How does an antibody grip a surface that water already suits so well? This site on a DUF3168 domain-containing protein from Alphaproteobacteria is mostly helix and loop, with charged and polar side chains set among a few aromatic and aliphatic ones. Any polar group that a binder buries gives up water and needs a partner in exchange.

Target: MSASNELQSLIYDRLVEDAGVHSVCGDRIYDNVPGNVDFPYVTFGPSDVVEDDAECMTGRIETVQLDCWSRQQGRMKEVKSLADAVKAALHEYAGEMTVNALVEMRVTGLRFFKDPDNITAHGVVTVECMVEES

Starting antibody Fv: VH: EVKLVESGGGLVKPGGSLKLSCAASGFTIESHLMSWVRQTPEKRLEWVATIFPGEDLTYSLDSVKGRFTFFRDNARNTLYLQMSSLRSEDTAMYFCSRSQTSKGMAYWGQGTLVTVSS VL: DVLMTQTPLSLPVGLGDQASISCRSSQSLVDNLGNNRLEWYLQKPGQSPKLLIYKASNRLSGVPDRFSGSGSGTDFTLKISRVEAEDLGVYYCFQSRQALRTFGGGTKLEIK

Co-folded model of the target and the binder:
């Protein structure tokens, strides 16, 4: 399993079993959003990988975006609560990967937007992950 | 070493109550997804409940809702199952388990026997 | 509720034989990331259940490589390539795709 795929699975598994996240969006965490999704929900957004090799080891820094979506007539409270729950679940999470190794996971930013329709709220959680590749 | 020890089982009449304990060592129960699983006399396994880490969120069998209460005591590192209005169908060996993230119920106790009989 | 059906109920085998156990679910066990939320457990006589396989095909650390899981969606198989005496017991499949988790009825592996 690729390091990016394994990292995505680790994040997904962490979020679906986190009580804080679950209390806001249930298990509605997606890579591919279903056609009739209920709000609120979380999606995997873009990611970037930069190599971070050290002597005798192969590593990478992967920055992962998680998108929080809410539809409360444009009100931001729910999307902020969801993004904060996602941060609480992931910031400094010491999870175990199977093939690769997670060295560090840090939430580096939260950003909030209202979509042009003025009824959909969008929260962006940026997560920086240092991974030792096998 | 991760270790789980159930206790509190026994013989009780229908309509009675029991409180089961699952004492944990080698890890902090506050941060882990914990479950109760029971095994009937017919050797069928039945999931009873999953208790989420950190928050007081629990999923449980419909047949035990309103009769069974699940809670953690983080100070004692112990998971509890308070049973009431017990029925003969609740007779089973009760196990507690801890999930390993991404992998399911990797750690189990030895079980404690509950017998509901007149 | 997700119904989990195991076949066979009892499986007598000789040492060194291959064993194959089927688990069928009434609903897809594929999660939102595309993983099958299906686990296999072994309960040896007088012991607690022990996790063998998670996400349909991944062996837990310490599980011998003669155990292999396969399948997707609603149909799953556990294979033991060369049965050893220590493999005796009851095998259960388990789904965690839905909040109300369910076990299969079990398959008793018996050594002839």
């Amino acid at each position: 399993m690729s390091a990016s795929n394994e990292l995505q699975s680790l994040i997904y598994d962490r979020l679906v079993e986190d009580a804080g996240v679950h209390s806001v969006c249930g298990d509605r965490i997606y890579d591919n959003v279903p056609g009739n999704v209920d709000f609120p929900y979380v999606t995997f957004g873009p990611s970037d990988v930069v190599e971070d090799d050290a002597e005798c080891m192969t590593g990478r820094i992967e920055t992962v975006q998680l998108d929080c979506w809410s539809r409360q007539q444009g009100r931001m409270k729910e999307v902020k609560s969801l993004a904060d729950a996602v941060k609480a679940a992931l910031h400094e999470y010491a999870g175990e990967m199977t093939v690769n190794a997670l060295v560090e996971m840090r939430v580096t930013g939260l950003r909030f937007f209202k979509d042009p329709d003025n009824i959909t709220a969008h929260g962006v959680v940026t997560v920086e992950c240092m991974v030792e590749e096998s | 070493e991760v270790k789980l020890v159930e206790s509190g089982g026994g013989l009780v009449k229908p309509g009675g109550s029991l409180k089961l304990s699952c004492a944990a060592s080698g890890f902090t129960i506050e941060s882990h997804l914990m479950s109760w699983v029971r095994q009937t006399p017919e050797k069928r396994l039945e999931w009873v409940a999953t208790i989420f880490p950190g928050e007081d969120l629990t999923y449980s069998l419909d047949s035990v809702k309103g009769r069974f209460t699940f809670f953690r005591d983080n100070a004692r590192n112990t998971l509890y199952l308070q049973m009431s209005s017990l029925r003969s169908e609740d007779t089973a060996m009760y196990f507690c388990s801890r999930s390993q993230t991404s992998k399911g119920m990797a750690y189990w106790g030895q079980g404690t026997l509950v017998t509901v009989s007149s | 509720d997700v119904l989990m059906t195991q076949t066979p109920l009892s499986l007598p085998v000789g040492l060194g034989d291959q064993a194959s156990i089927s688990c069928r679910s009434s609903q897809s066990l594929v999660d939102n990331l595309g993983n099958n939320r299906l686990e296999w457990y072994l309960q040896k006589p007088g012991q607690s259940p022990k996790l063998l396989i998670y996400k349909a095909s991944n062996r837990l650390s310490g599980v011998p490589d003669r155990f292999s899981g396969s399948g997707s969606g609603t149909d799953f198989t556990l294979k033991i390539s060369r049965v050893e005496a220590e493999d005796l017991g009851v095998y259960y499949c388990f789904q965690s795709r839905q909040a109300l988790r369910t076990f299969g009825g079990g398959t008793k592996l018996e050594i002839k």

The prefixes H: and L: mark the binder's heavy and light chains, and unprefixed residues belong to the target. Numbering is sequential along each chain. All structures and outcomes here come from computation, and none is measured. Each design makes one edit to the parent sequence, meaning the best design so far.

## Design 1: L:Leu33

In CDR-L1, L:Leu33 rests against Gln8, Ser9 and Tyr12. What do you predict for target engagement on changing L:leucine 33 to isoleucine?

Result: Probably stronger engagement, and the edit joins the parent sequence. Isoleucine keeps those contacts and also reaches the target's Asp31 and Phe44, suggesting that branching nearer the backbone fits this patch better. Elsewhere, L:Asn35 gains a hydrogen bond to Ser9, while L:Asn32 loses its backbone hydrogen bond to Tyr12 and L:Arg97 its salt bridge with Asp27.

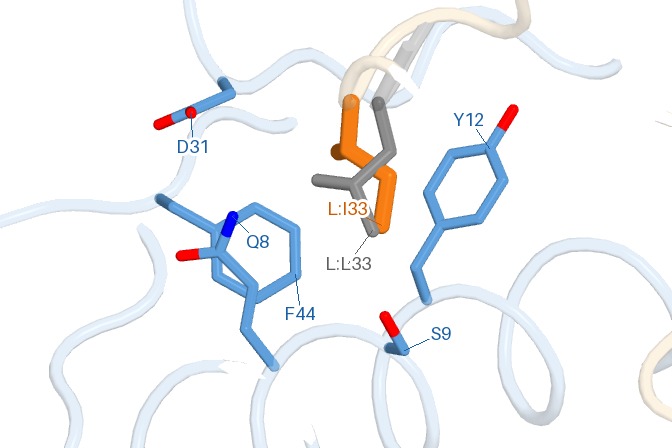
L:leucine 33 (gray) to isoleucine (orange), with the target's Gln8, Ser9, Tyr12, Asp31 and Phe44 in blue. Only one of the repeated predictions is pictured each time, with dashes for its possible hydrogen bonds; some don't hold up in repeat predictions, and the text doesn't count them.

## Design 2: H:Leu33

H:Leu33, in CDR-H1, lies against Glu17. Say we change H:leucine 33 to phenylalanine: gain, loss, or no real change in binding?

Result: A predicted loss, so leucine stays. Phenylalanine still meets Glu17 but finds no new partner. The larger, rigid ring may be awkward to accommodate beside a carboxylate.

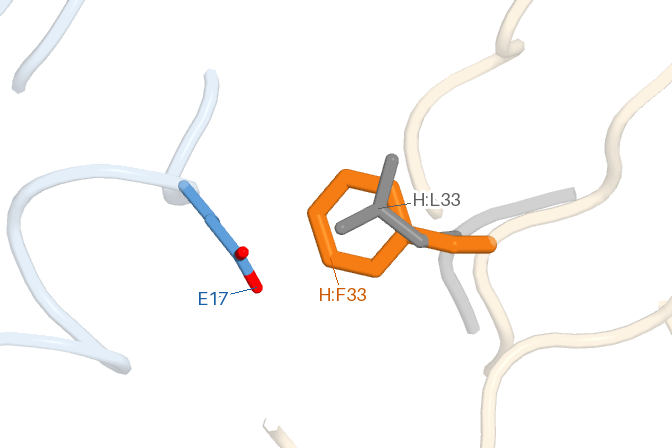
H:leucine 33 to phenylalanine, beside the target's Glu17.

## Design 3: H:Leu33

Starting again from the leucine that touches Glu17, what is H:leucine 33 to aspartate likely to do to binding?

Result: It is predicted to diminish it greatly, and the edit is dropped. Aspartate puts a negative charge close to Glu17, making repulsion the likely cause. The contacts of H:Glu55 with Ala19 and of H:Ser102 with Asp13 also lose their packing.

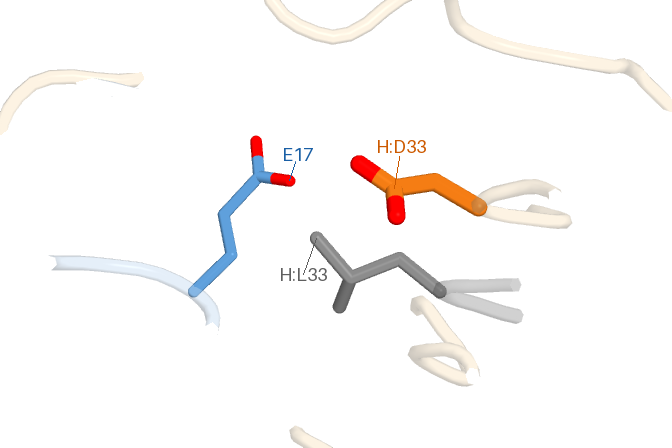
H:leucine 33 to aspartate, with the target's Glu17.

## Design 4: L:Asp31

In CDR-L1, L:Asp31 touches Tyr12 and sits near the like charge of Asp13. Does changing L:aspartate 31 to leucine hurt or help binding?

Result: It hurts badly in the prediction, so aspartate stays. The binder can no longer be placed reliably on the target, leaving no contacts to interpret. One possibility is that the loop needs a polar side chain here to hold its shape.

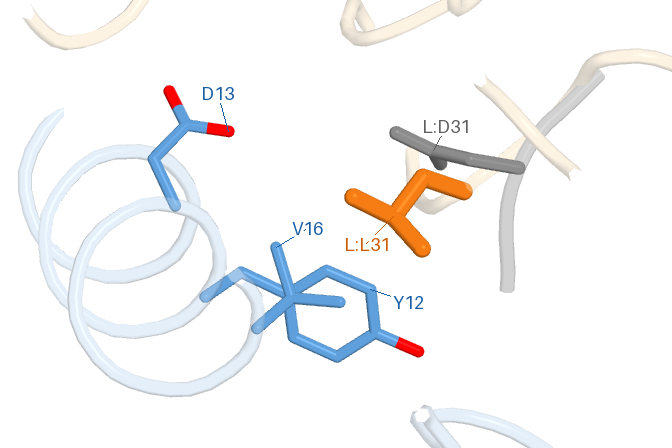
L:aspartate 31 to leucine, with the target's Tyr12, Asp13 and Val16.

## Design 5: L:Asp31

The parent sequence still has aspartate against Tyr12 and near Asp13. What consequence do you predict for engagement from L:aspartate 31 to asparagine?

Result: Probably weaker engagement, and the edit is not kept. Asparagine preserves the Tyr12 contact and removes the like-charge pairing, though L:Ile33 slips away from Gln8. The contacts do not fully explain the decline. Perhaps the carboxylate helps organize the binder's own loop, which an amide does less well and leucine cannot do.

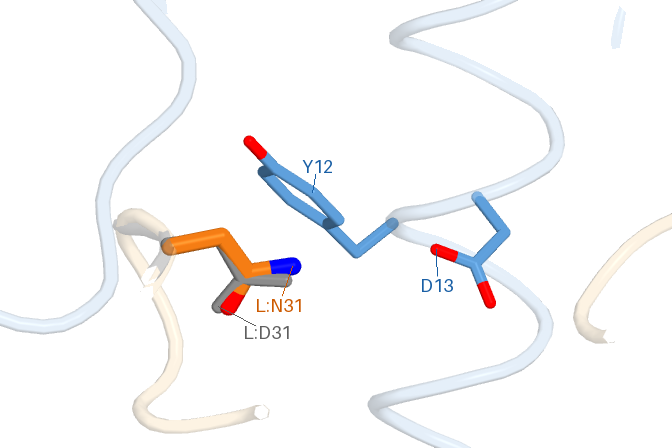
L:aspartate 31 to asparagine, with the target's Tyr12 and Asp13.

## Design 6: H:Leu57

H:Leu57, in CDR-H2, leans on His22. Suppose we change H:leucine 57 to methionine: gain, loss, or no real change?

Result: No real change in predicted binding, so the parent sequence stands. Methionine touches Ala19 as well as His22, but a little extra packing here appears to be worth little.

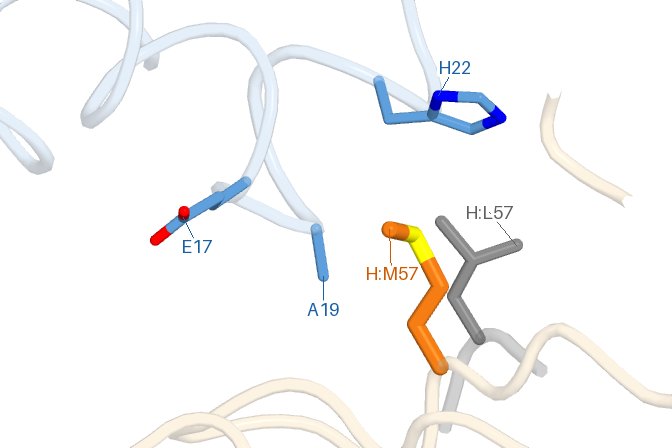
H:leucine 57 to methionine, with the target's Glu17, Ala19 and His22.

## Design 7: L:Ile33

L:Ile33 nestles among the target's Gln8, Ser9, Tyr12, Asp31 and Phe44. What is L:isoleucine 33 to histidine likely to do to binding?

Result: It is expected to diminish it sharply, so isoleucine stays. Histidine hydrogen-bonds to Gln8 and keeps the other neighbors except Phe44. L:Arg97 regains its salt bridge with Asp27, but hydrogen bonds vanish from L:Asn32 to the Ile29 backbone and from L:Asn35 to Ser9. A flat, polar ring probably fills this space poorly and disturbs the surrounding loop.

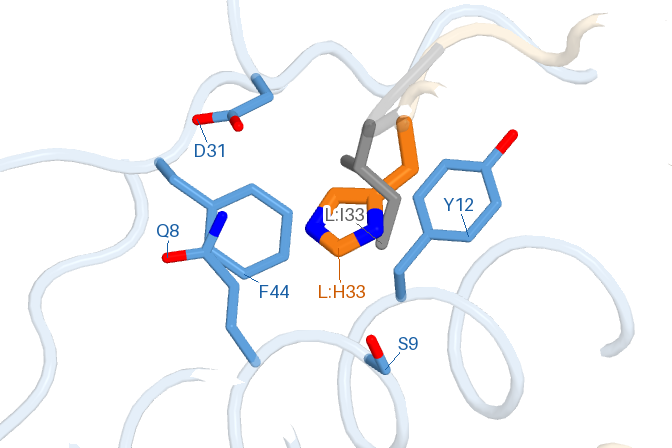
L:isoleucine 33 to histidine, with the target's Gln8, Ser9, Tyr12, Asp31 and Phe44.

## Design 8: L:Arg37

L:Arg37, in CDR-L1, forms a salt bridge with Asp13. Would L:arginine 37 to phenylalanine hurt or help binding?

Result: It hurts predicted binding severely and is discarded. The ring only grazes Tyr12 and Asp13. The likely cost is that Asp13 loses a positive partner and gets a nonpolar neighbor in its place.

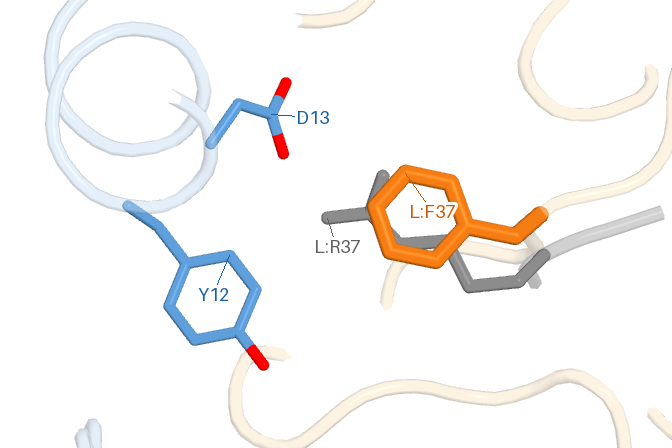
L:arginine 37 to phenylalanine, with the target's Tyr12 and Asp13.

## Design 9: H:Leu33

Back in CDR-H1, H:Leu33 sits against Glu17. How do you predict engagement responds to H:leucine 33 to proline?

Result: Probably no change in engagement, and leucine is retained. Proline hardly reaches Glu17, H:Glu55 leaves Ala19, and H:Tyr59 loses both its hydrogen bond and its packing with His22. These contacts seem dispensable, so avoiding bulk and negative charge may matter more at this position than close packing.

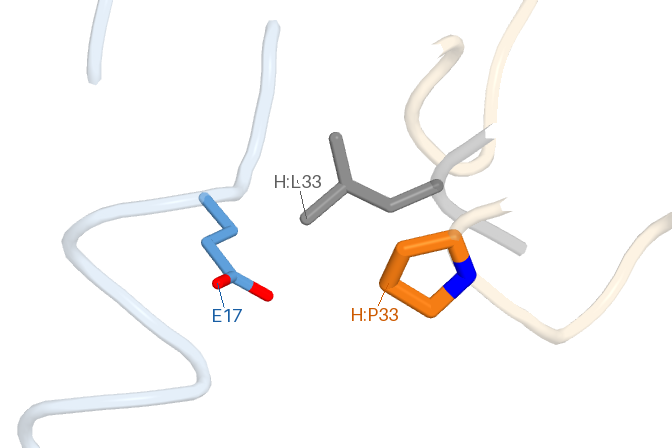
H:leucine 33 to proline, with the target's Glu17.

## Design 10: L:Lys55

From CDR-L2, L:Lys55 also makes a salt bridge with Asp13. Say we change L:lysine 55 to threonine: gain, loss, or no real change in binding?

Result: A computed loss, so lysine stays. Threonine makes no lasting contact with the target. H:Glu55 and H:Tyr59 lose the same contacts as in Design 9, where that carries no evident penalty, so the missing salt bridge is the likelier cause.

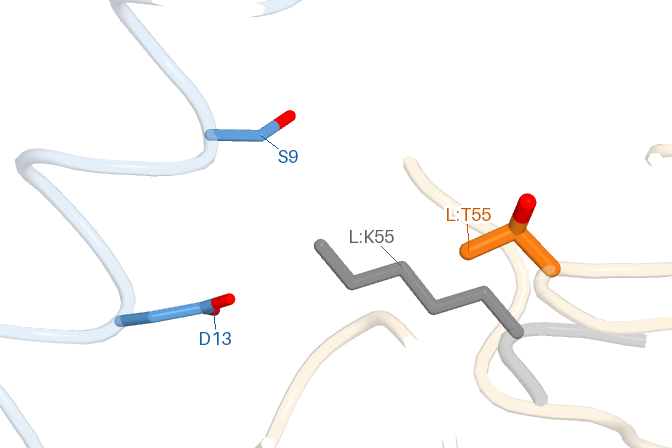
L:lysine 55 to threonine, with the target's Ser9 and Asp13.

## Design 11: H:Tyr59

H:Tyr59, in CDR-H2, lies against His22 and hydrogen-bonds to it. What is H:tyrosine 59 to leucine likely to do to binding?

Result: Likely nothing, by the prediction, and the parent sequence is unchanged. Leucine has no consistent target contact. The tyrosine's hydrogen bond may offer His22 little more than water does.

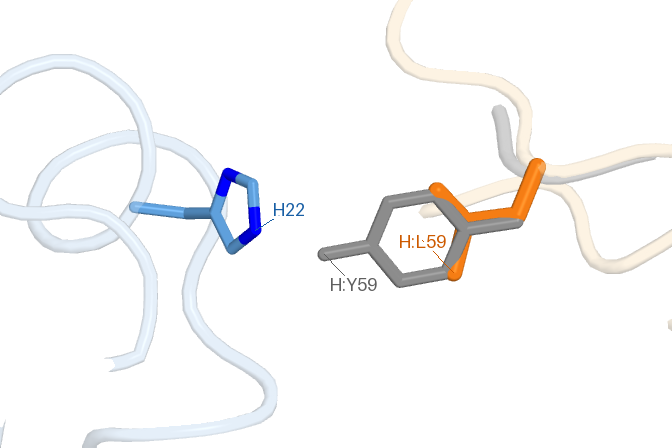
H:tyrosine 59 to leucine, with the target's His22.

## Design 12: H:Leu57

Nearby, H:Leu57 also contacts His22. Does H:leucine 57 to aspartate hurt or help binding?

Result: Neither, as modelled, and the edit is not carried forward. Aspartate still touches His22, H:Phe52 gains contact with that ring, and H:Glu55 parts from Ala19. Since leucine, methionine and aspartate fare alike, this position is probably at a forgiving, water-exposed edge.

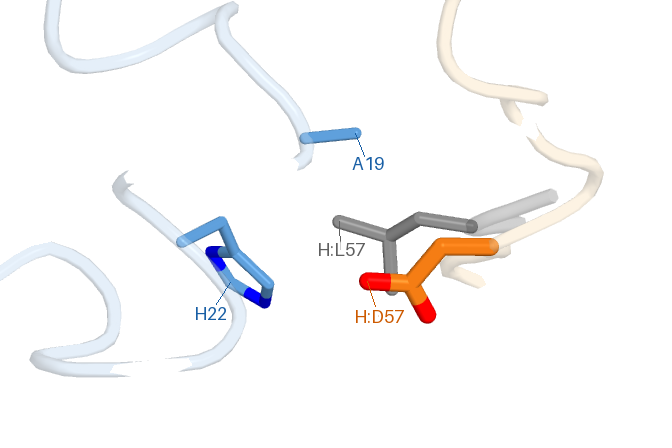
H:leucine 57 to aspartate, with the target's Ala19 and His22.

## Design 13: H:Pro53

H:Pro53, in CDR-H2, only brushes Glu17 and Ala19. What do you predict for engagement after changing H:proline 53 to alanine?

Result: Probably stronger engagement, and the edit enters the parent sequence. The alanine backbone hydrogen-bonds to the backbones of Glu17 and Ala19. Proline has no amide hydrogen and restricts the chain, so replacing it plausibly supplies a donor and lets the loop settle. Elsewhere, H:Phe52 meets His22, H:Thr101 hydrogen-bonds to Tyr93 and L:Arg97 pairs with Asp27, while H:Glu55 loses touch with Ala19 and L:Ile33 with Gln8.

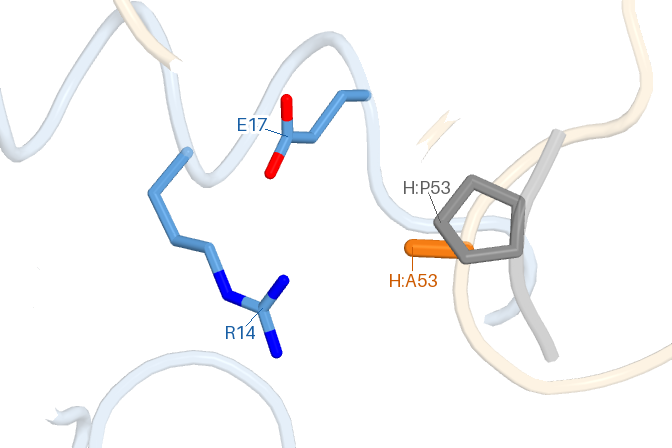
H:proline 53 to alanine, with the target's Arg14 and Glu17.

## Design 14: H:Ser102

In CDR-H3, H:Ser102 tucks against Asp13 and hydrogen-bonds to it. Suppose we change H:serine 102 to arginine: gain, loss, or no real change in binding?

Result: A predicted loss, so serine stays. Arginine lies along Leu10, Asp13 and Glu96 and hydrogen-bonds to the Glu96 backbone, but forms no salt bridge. Although L:Ile33 regains Gln8, the hydrogen bond to Asp13 is gone, as are the backbone bonds of H:Ala53. The long side chain may push the heavy chain out of position.

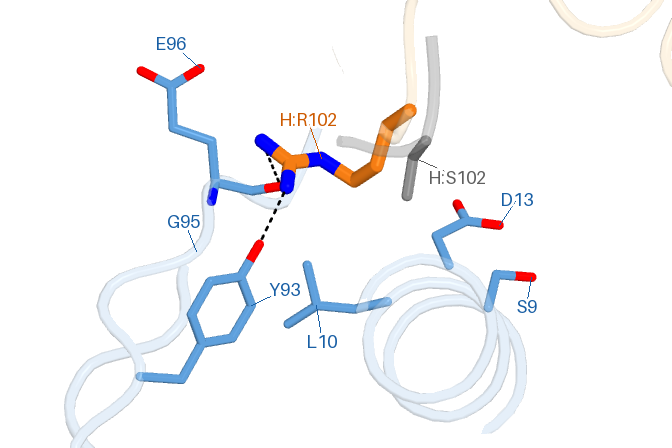
H:serine 102 to arginine, with target residues including Leu10, Asp13 and Glu96.

## What the predictions favor

The best design overall is Design 13, which combines L:leucine 33 to isoleucine with H:proline 53 to alanine. It is predicted to bind far better than the starting antibody, and its interface is modelled with confidence.

Final sequence: VH: EVKLVESGGGLVKPGGSLKLSCAASGFTIESHLMSWVRQTPEKRLEWVATIFAGEDLTYSLDSVKGRFTFFRDNARNTLYLQMSSLRSEDTAMYFCSRSQTSKGMAYWGQGTLVTVSS VL: DVLMTQTPLSLPVGLGDQASISCRSSQSLVDNIGNNRLEWYLQKPGQSPKLLIYKASNRLSGVPDRFSGSGSGTDFTLKISRVEAEDLGVYYCFQSRQALRTFGGGTKLEIK

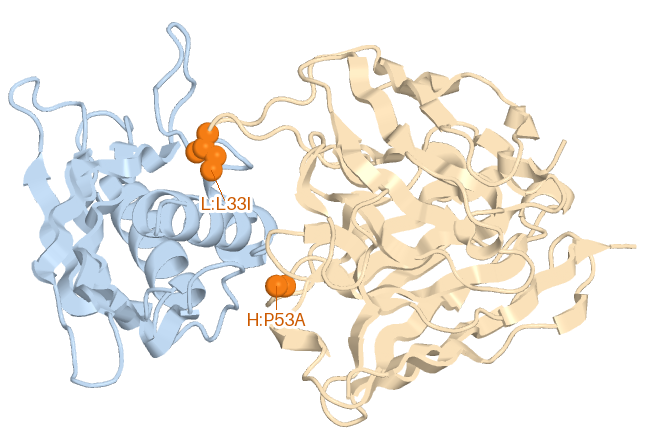
The whole final complex, with the target in pale blue, the binder in pale orange and side chains that differ from the start as orange spheres.

The predictions favor surrounding Asp13 with the positive charges of L:Arg37 and L:Lys55 and the small hydroxyl side chain of H:Ser102. Around Tyr12, they favor a branched aliphatic residue that reaches Phe44, as L:Ile33 does, and they prefer to keep L:Asp31 despite its like-charged neighbor. Opposite Glu17 and Ala19, they favor a backbone free to hydrogen-bond, as at H:Ala53. L:Asn32, H:Phe52 and H:Thr101 also sit in the interface, but no edit tests them. The positions of H:Leu57 and H:Tyr59, facing His22, tolerate the replacements tried.

The changes to avoid, on these predictions, are an acid or a bulky ring in place of H:Leu33, a polar ring in place of L:Ile33, a long side chain in place of H:Ser102, and removal of the charge from L:Asp31, L:Arg37 or L:Lys55.